# Design review: a minibinder against a universal stress protein

The target was a universal stress protein from Betaproteobacteria.

Target sequence: MAETRSNATGRKTLAEVEMRKILVPIDGSDAALRALAHAVELARAAGAKIVMVNVQQTLERWYAGGLLNNEALTHLRQQGEADGAKARALVDAAGLTYEFDVLFGQPGEVIARVAKEQSCIGIVMGARGLSDLDHLFLGSTAHKVIQLAEAPVTLVK

Starting binder: MKKVKSVELKDGKIFIRLEGDDSVMIIPLRPSEMTPIGQLLKIKQGFDILGVDFEDYSFIIDPEKELIIAILKQ

Predicted starting complex, target first:
Amino acid sequence: MAETRSNATGRKTLAEVEMRKILVPIDGSDAALRALAHAVELARAAGAKIVMVNVQQTLERWYAGGLLNNEALTHLRQQGEADGAKARALVDAAGLTYEFDVLFGQPGEVIARVAKEQSCIGIVMGARGLSDLDHLFLGSTAHKVIQLAEAPVTLVK
Amino acid sequence: MKKVKSVELKDGKIFIRLEGDDSVMIIPLRPSEMTPIGQLLKIKQGFDILGVDFEDYSFIIDPEKELIIAILKQ
């Protein structure tokens, strides 16, 4: 039983300082959903909330000719929301506290930055063809996250 | 009850695997964290996330050989 104790003033200060966050990148793939399912189990064990991010990659060519206008951003945000629909349903069904946001930029860099900015205790993401210590293929996003992240990164098959 | 399969140090990173689990946790180490005490602190952080009780294990750490052995206590 995880109970917060009220102090003499009636405030629940201990609960407020003990919030933990696990970051899970979401791209609409089944691999991301398997990683999310794993992260749900870690979050239960750690007493953590799930922070999900979808990163819509923006490219230099989007600035040429006004391609990064309000209409383009609306389209990208709609894609990100769609990519996250199954993930949000999964965490809702698990009964866990969560956040979900659509962000823009280079995926690996954005993920590492969010983990640091939100003081996430870990990052959980999918991987294909992973084996333990060898120089194995990783997706470009996972590779970049492992290079940049200061928090532990759990790779899920 | 989660049991640790291995804890390994390679290329400035700690790799933690659990029995019956196909995932791997990778913990980066800064140069200042390569000491035995630094490594133990990072392992404890990883165990907390994984739901492993750090006090259930003893450790042998040899930084010169890049060796970590996690031993389940009786």

All structures and binding effects described here were predicted by computation, not measured in a laboratory.

## The binder's sheet and nearby loop

V24I had a neutral predicted binding outlook. Both residues made a backbone hydrogen bond with target Leu155, while side-chain packing moved from target Leu130 to Leu155. One hydrophobic contact apparently replaced another, and the starting sequence remained the working design.

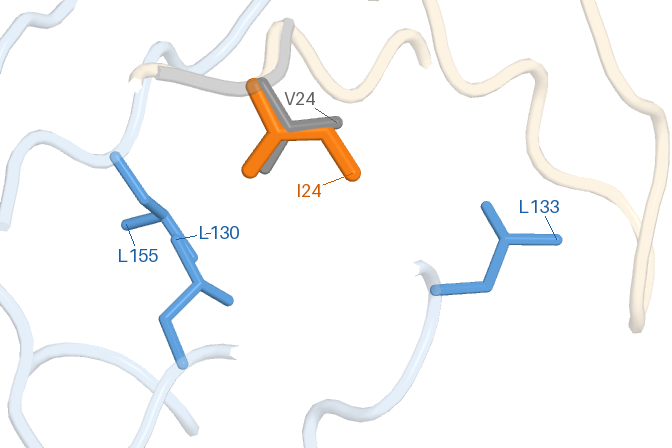
V24I beside target Leu130, Leu133 and Leu155, with the old side chain gray, the new one orange and target residues blue. Dashes in these pictures mark polar contacts in a single prediction; the discussion ignores those that don't recur across predictions.

F15I basically pushed predicted binding nowhere and was dropped. On the binder's second strand, isoleucine lay against target Leu133 as phenylalanine had, suggesting that this contact did not need an aromatic ring.

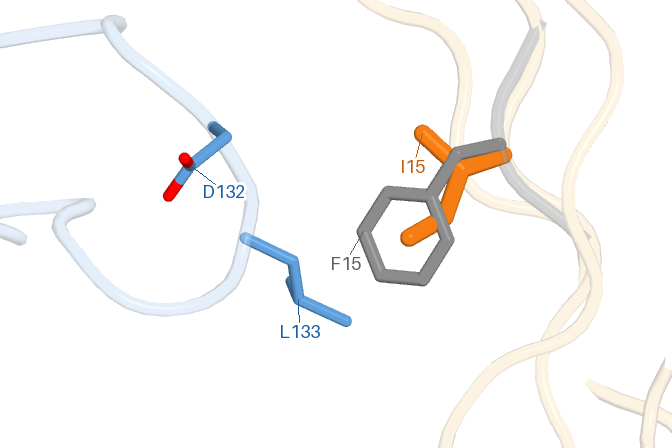
F15I beside target Asp132 and Leu133.

The E19K variant was expected to bind more strongly than the working design, and replaced it. Neither side chain at this loop position held a steady target contact, so the contacts did not explain the benefit of reversing the charge.

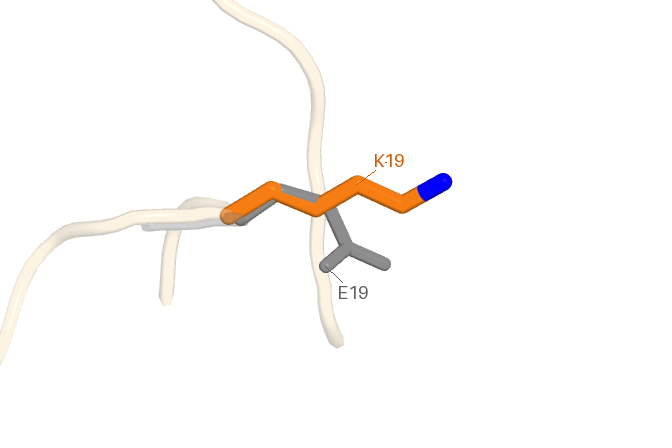
E19K, with no target residue close enough to draw.

Against the working design, V24I/P28R/I69E won on predicted binding and was carried forward. On the binder's third strand, Pro28 had rested against target Glu150, whereas Arg28 hydrogen-bonded to the backbone of target Gln147, Leu148 and Ala149. Arginine suits the exposed carbonyls at the end of a helix, making it a plausible contributor, though it was not tested alone. Binder Ile24 added packing against target Leu155, and Glu69 had no lasting contact.

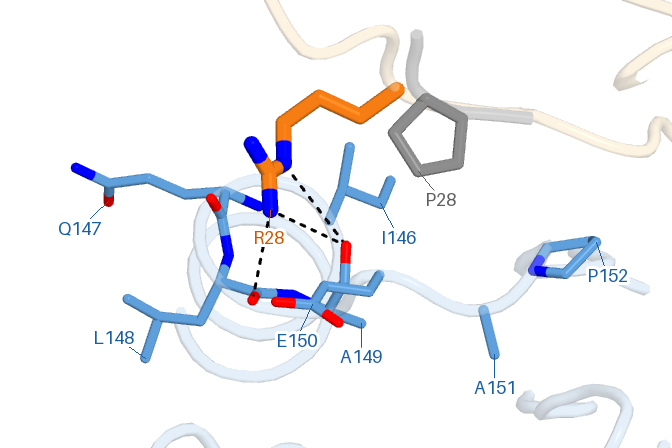
P28R beside the target stretch from Ile146 to Pro152.

## The binder's helix near target Ile121 and Pro152

For I49V, the computed outlook was neutral, and the swap was set aside. The shorter helix residue still reached target Ile121 but lost Pro152. Elsewhere, binder Lys10 gained a salt bridge to target Asp134 and binder Lys42 a hydrogen bond to target Glu150's backbone, while binder Arg28 lost its bond to target Leu148. These shifts may have cancelled out.

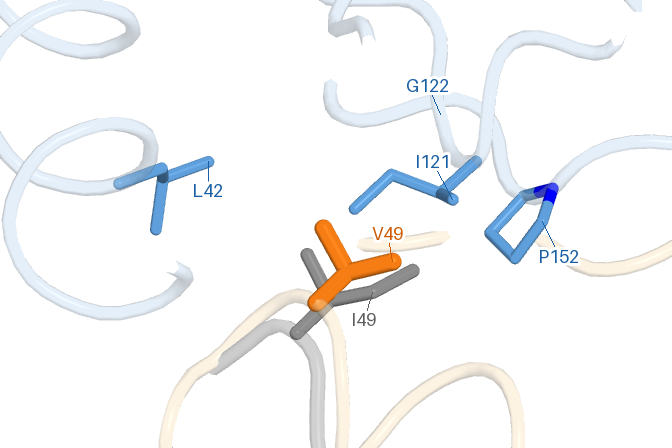
I49V among target Leu42, Ile121 and Pro152.

R30K/Q45E/I49V pushed predicted binding sharply downward and was discarded. In the binder, Gln45 had leaned on target Pro152, Ile49 had met target Ile121 and Pro152, and loop residue Arg30 had lacked a steady partner. The variant could not be placed reliably, leaving no new contacts to explain the loss.

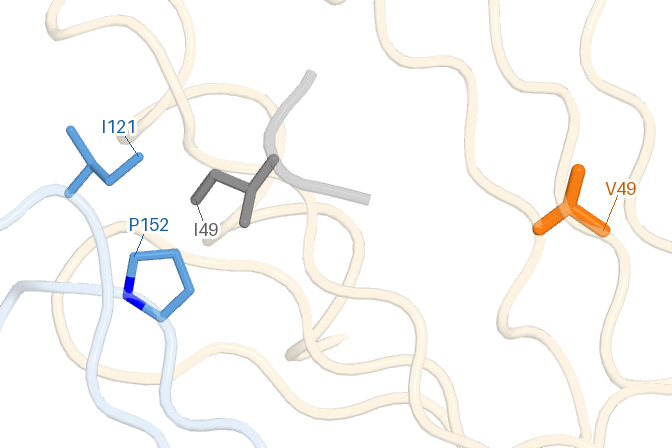
I49V near target Ile121 and Pro152, with the variant laid onto the earlier design's pose.

The R30K/L41A/I49V variant was predicted to bind more strongly and became the working design. Binder Lys30 only grazed target Glu150, and Val49 retained target Ile121 while losing Pro152. Helix position 41 had no steady target contact before or after, so the interface offered no clear reason for the gain.

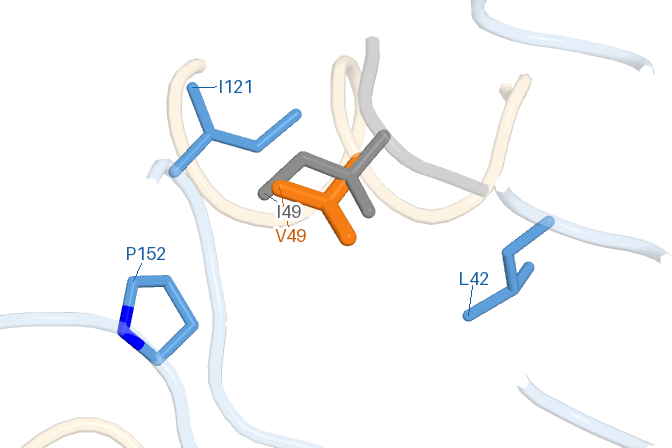
I49V beside target Leu42, Ile121 and Pro152.

## The binder's second and third strands

Against the working design, R17D tied on modelled binding and was not kept. The second-strand arginine had only brushed target Leu133, so probably little was lost when aspartate made no lasting contact. Binder Asp22 gained a backbone hydrogen bond with target Lys157, without net benefit.

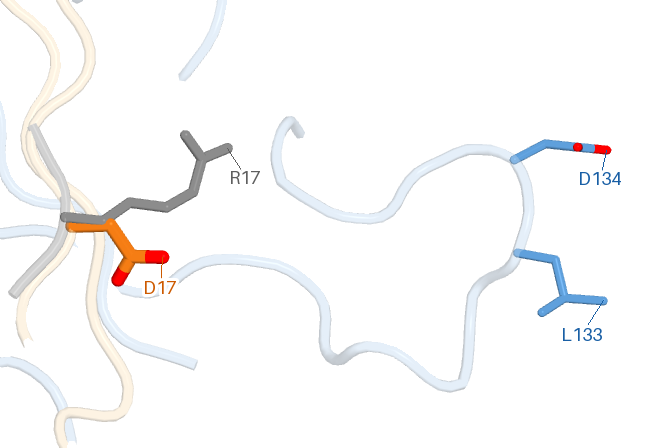
R17D near target Leu133 and Asp134.

The predicted outlook for D22E/M25F/R28L was strongly negative, and it was dropped. No dependable bound arrangement emerged. Previously, binder Asp22 had met target Lys157, and binder Met25 had met target Pro152. Leucine could not reproduce the side-chain hydrogen bonds of binder Arg28, a likely cost that could not be separated from the other swaps.

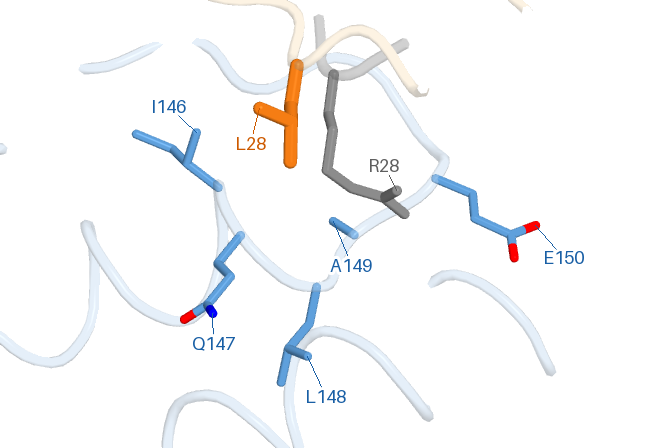
R28L beside the target stretch from Ile146 to Glu150.

I24V/R28F/L50I drove computed binding far downward and was also dropped, its position on the target uncertain. Valine and isoleucine had earlier been interchangeable at binder position 24, and Leu50 had only skimmed target Leu42. Suspicion therefore fell again on losing arginine's hydrogen bonds, without proof.

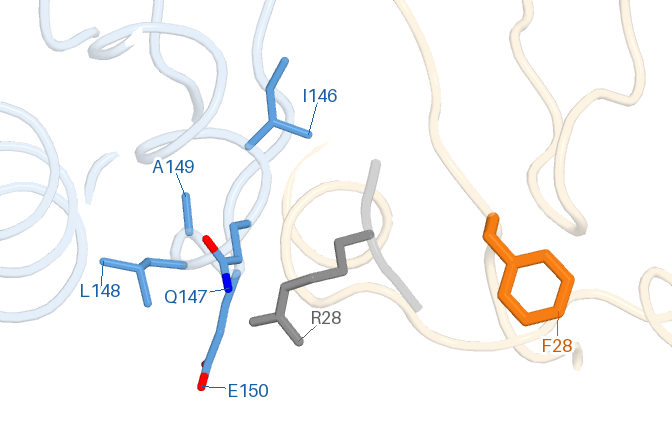
R28F near target Ile146 through Glu150, with the variant laid onto the earlier design's pose.

## The loops, helix and paired strand

The K2T/K30W/Q45M variant was expected to bind far more weakly than the working design, which stayed. Binder loop position 2 lost a faint contact with target Leu42, Trp30 grazed target Glu150 as lysine had, and Met45 retained the packing against target Pro152. These small changes did not account for so large a drop.

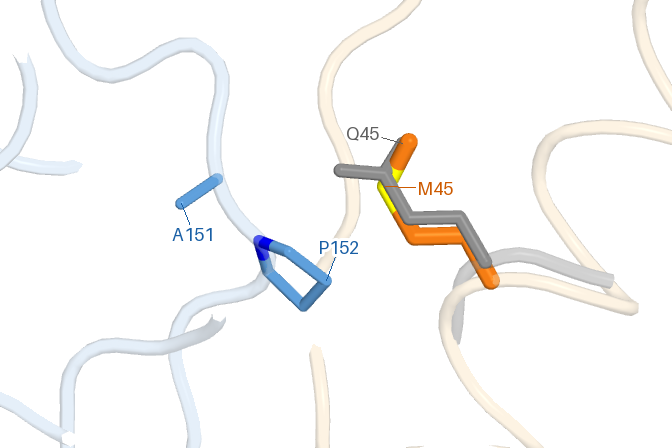
Q45M beside target Ala151 and Pro152.

Against the working design, D22E/K30Q/G46N lost heavily on predicted binding. Binder Glu22 only brushed target Leu155 and Lys157, where aspartate had packed against the lysine, and Gln30 remained marginal. Binder Asn46 lightly met target Ile121 as well as Pro152. Meanwhile, binder Arg28 lost its bond to target Gln147, and Gln45 left target Pro152. Enlarging the helix glycine may have disturbed the fit, though no swap was isolated.

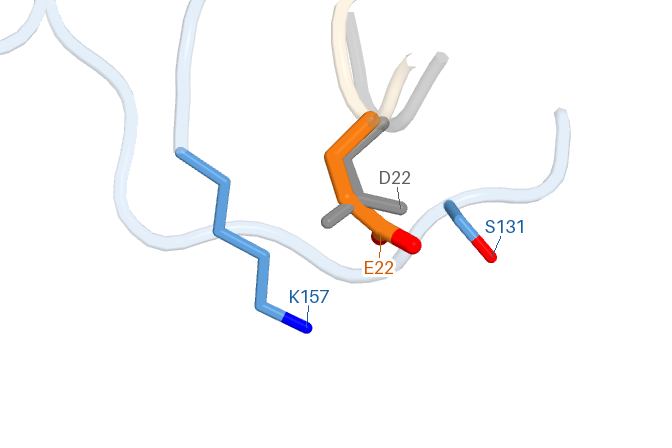
D22E near target Ser131 and Lys157.

I26G had a strongly negative computed outlook and was rejected. Glycine preserved the third strand's backbone hydrogen bond with target Val153 but gave up packing against target Ile146 and Leu155. Strand pairing apparently needed that hydrophobic support, even with a new bond from binder Lys10 to target Leu133's backbone. Glycine's flexibility may also have loosened the strand.

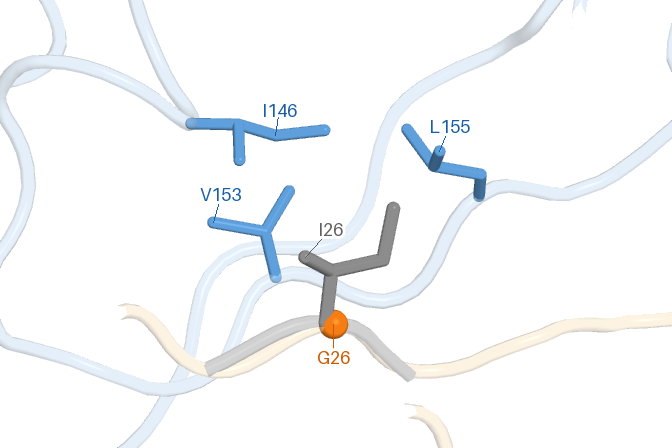
I26G among target Ile146, Val153 and Leu155.

Q45E basically left predicted binding unmoved and was not adopted. Glutamate rested against target Pro152 just as the similarly shaped glutamine had. This sequence differed from the much poorer R30K/Q45E/I49V variant only by L41A. Binder Ala41 therefore mattered in that background, perhaps through how the helix settled within the binder.

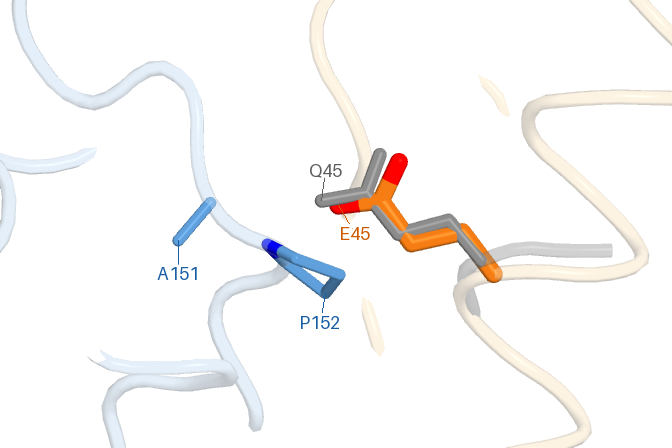
Q45E beside target Ala151 and Pro152.

## The surface around target His38, Leu42 and Ile121

The D21L/G46L/L50R variant was predicted to bind much more weakly and was discarded. Yet faint contacts had become firmer: binder Leu21 packed against target His38, Leu46 against target Pro152, and Arg50 against target Leu42 while hydrogen-bonding to His38. Binder Met25 and Gln45, however, both left target Pro152, with Met25 moving to target Thr154. The added bulk may have displaced more useful packing.

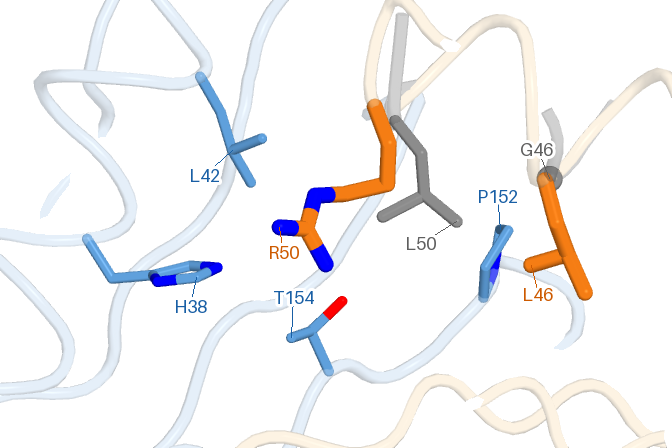
L50R and G46L among target His38, Leu42, Pro152 and Thr154.

Against the working design, S23F lost on modelled binding and was not kept. The loop serine had touched target Val156, and phenylalanine added target His38 and Thr154. The broader contact did not explain the loss, although the ring may have strained the loop.

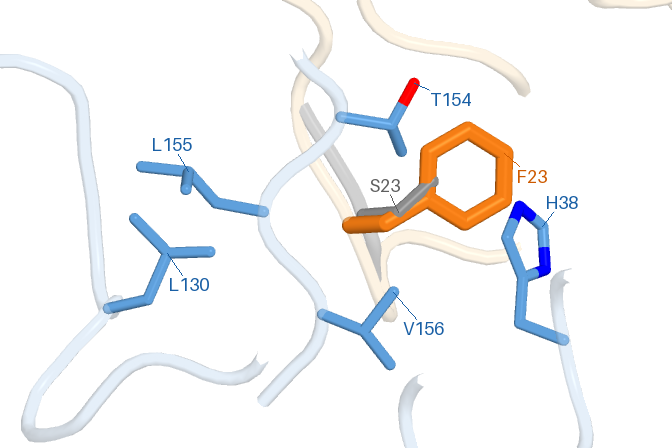
S23F near target His38, Thr154 and Val156.

For K30R/I43V/V49D, the predicted outlook was strongly negative, and the working design stood. The variant had no trustworthy placement. Binder Lys30 had made only glancing contact and Ile43 nothing steady, but Val49 had sat against target Ile121. A charge beside that hydrophobic residue was a plausible cost, though the other swaps could have contributed.

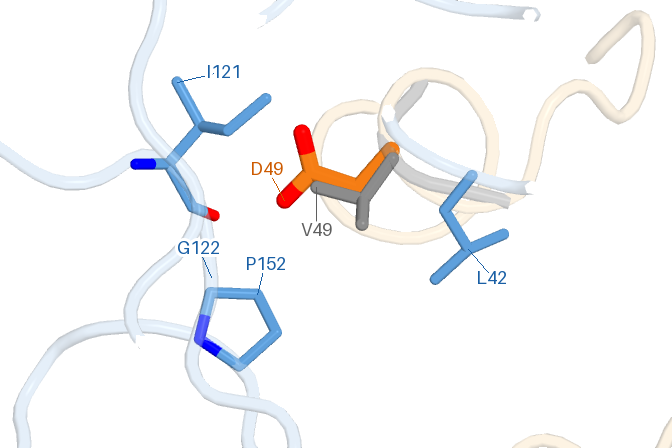
V49D near target Leu42, Ile121 and Pro152, with the variant laid onto the earlier design's pose.

## The whole interface

The best design carried E19K/V24I/P28R/R30K/L41A/I49V/I69E. It was predicted to bind far better than the start, with a confidently modelled interface.

Final binder: MKKVKSVELKDGKIFIRLKGDDSIMIIRLKPSEMTPIGQLAKIKQGFDVLGVDFEDYSFIIDPEKELIEAILKQ

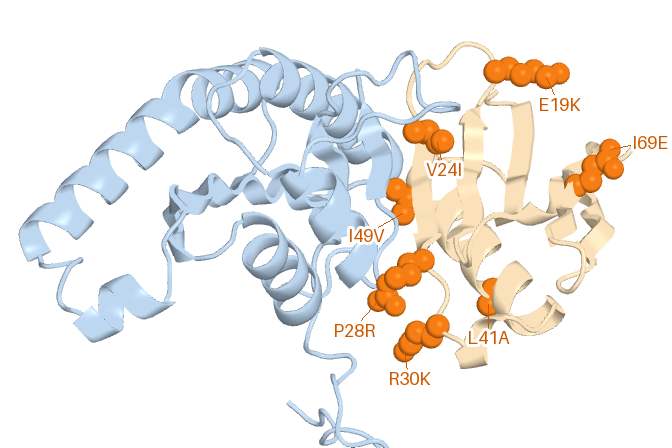
The final complex, with the target pale blue, the binder pale orange and side chains that differ from the start as orange spheres.

The predictions favored a binder strand paired with target Leu155 and Val153 through positions 24 and 26. Position 24 accepted valine or isoleucine, while position 26 appeared to need hydrophobic bulk against target Ile146 and Leu155. The better designs used Arg28 to hydrogen-bond to the target backbone from Gln147 to Ala149. Binder Met25, Ile27 and either glutamine or glutamate at 45 covered target Pro152, and valine or isoleucine at 49 suited target Ile121. Binder Lys19 and Ala41 were favored despite having no steady target contact.

The predictions argued directly against glycine at binder position 26 and phenylalanine at 23. Less certainly, because the swaps came in groups, they discouraged hydrophobic replacements for Arg28, larger residues at Gly46 and aspartate at 49. Extra contact alone was a poor guide to predicted binding.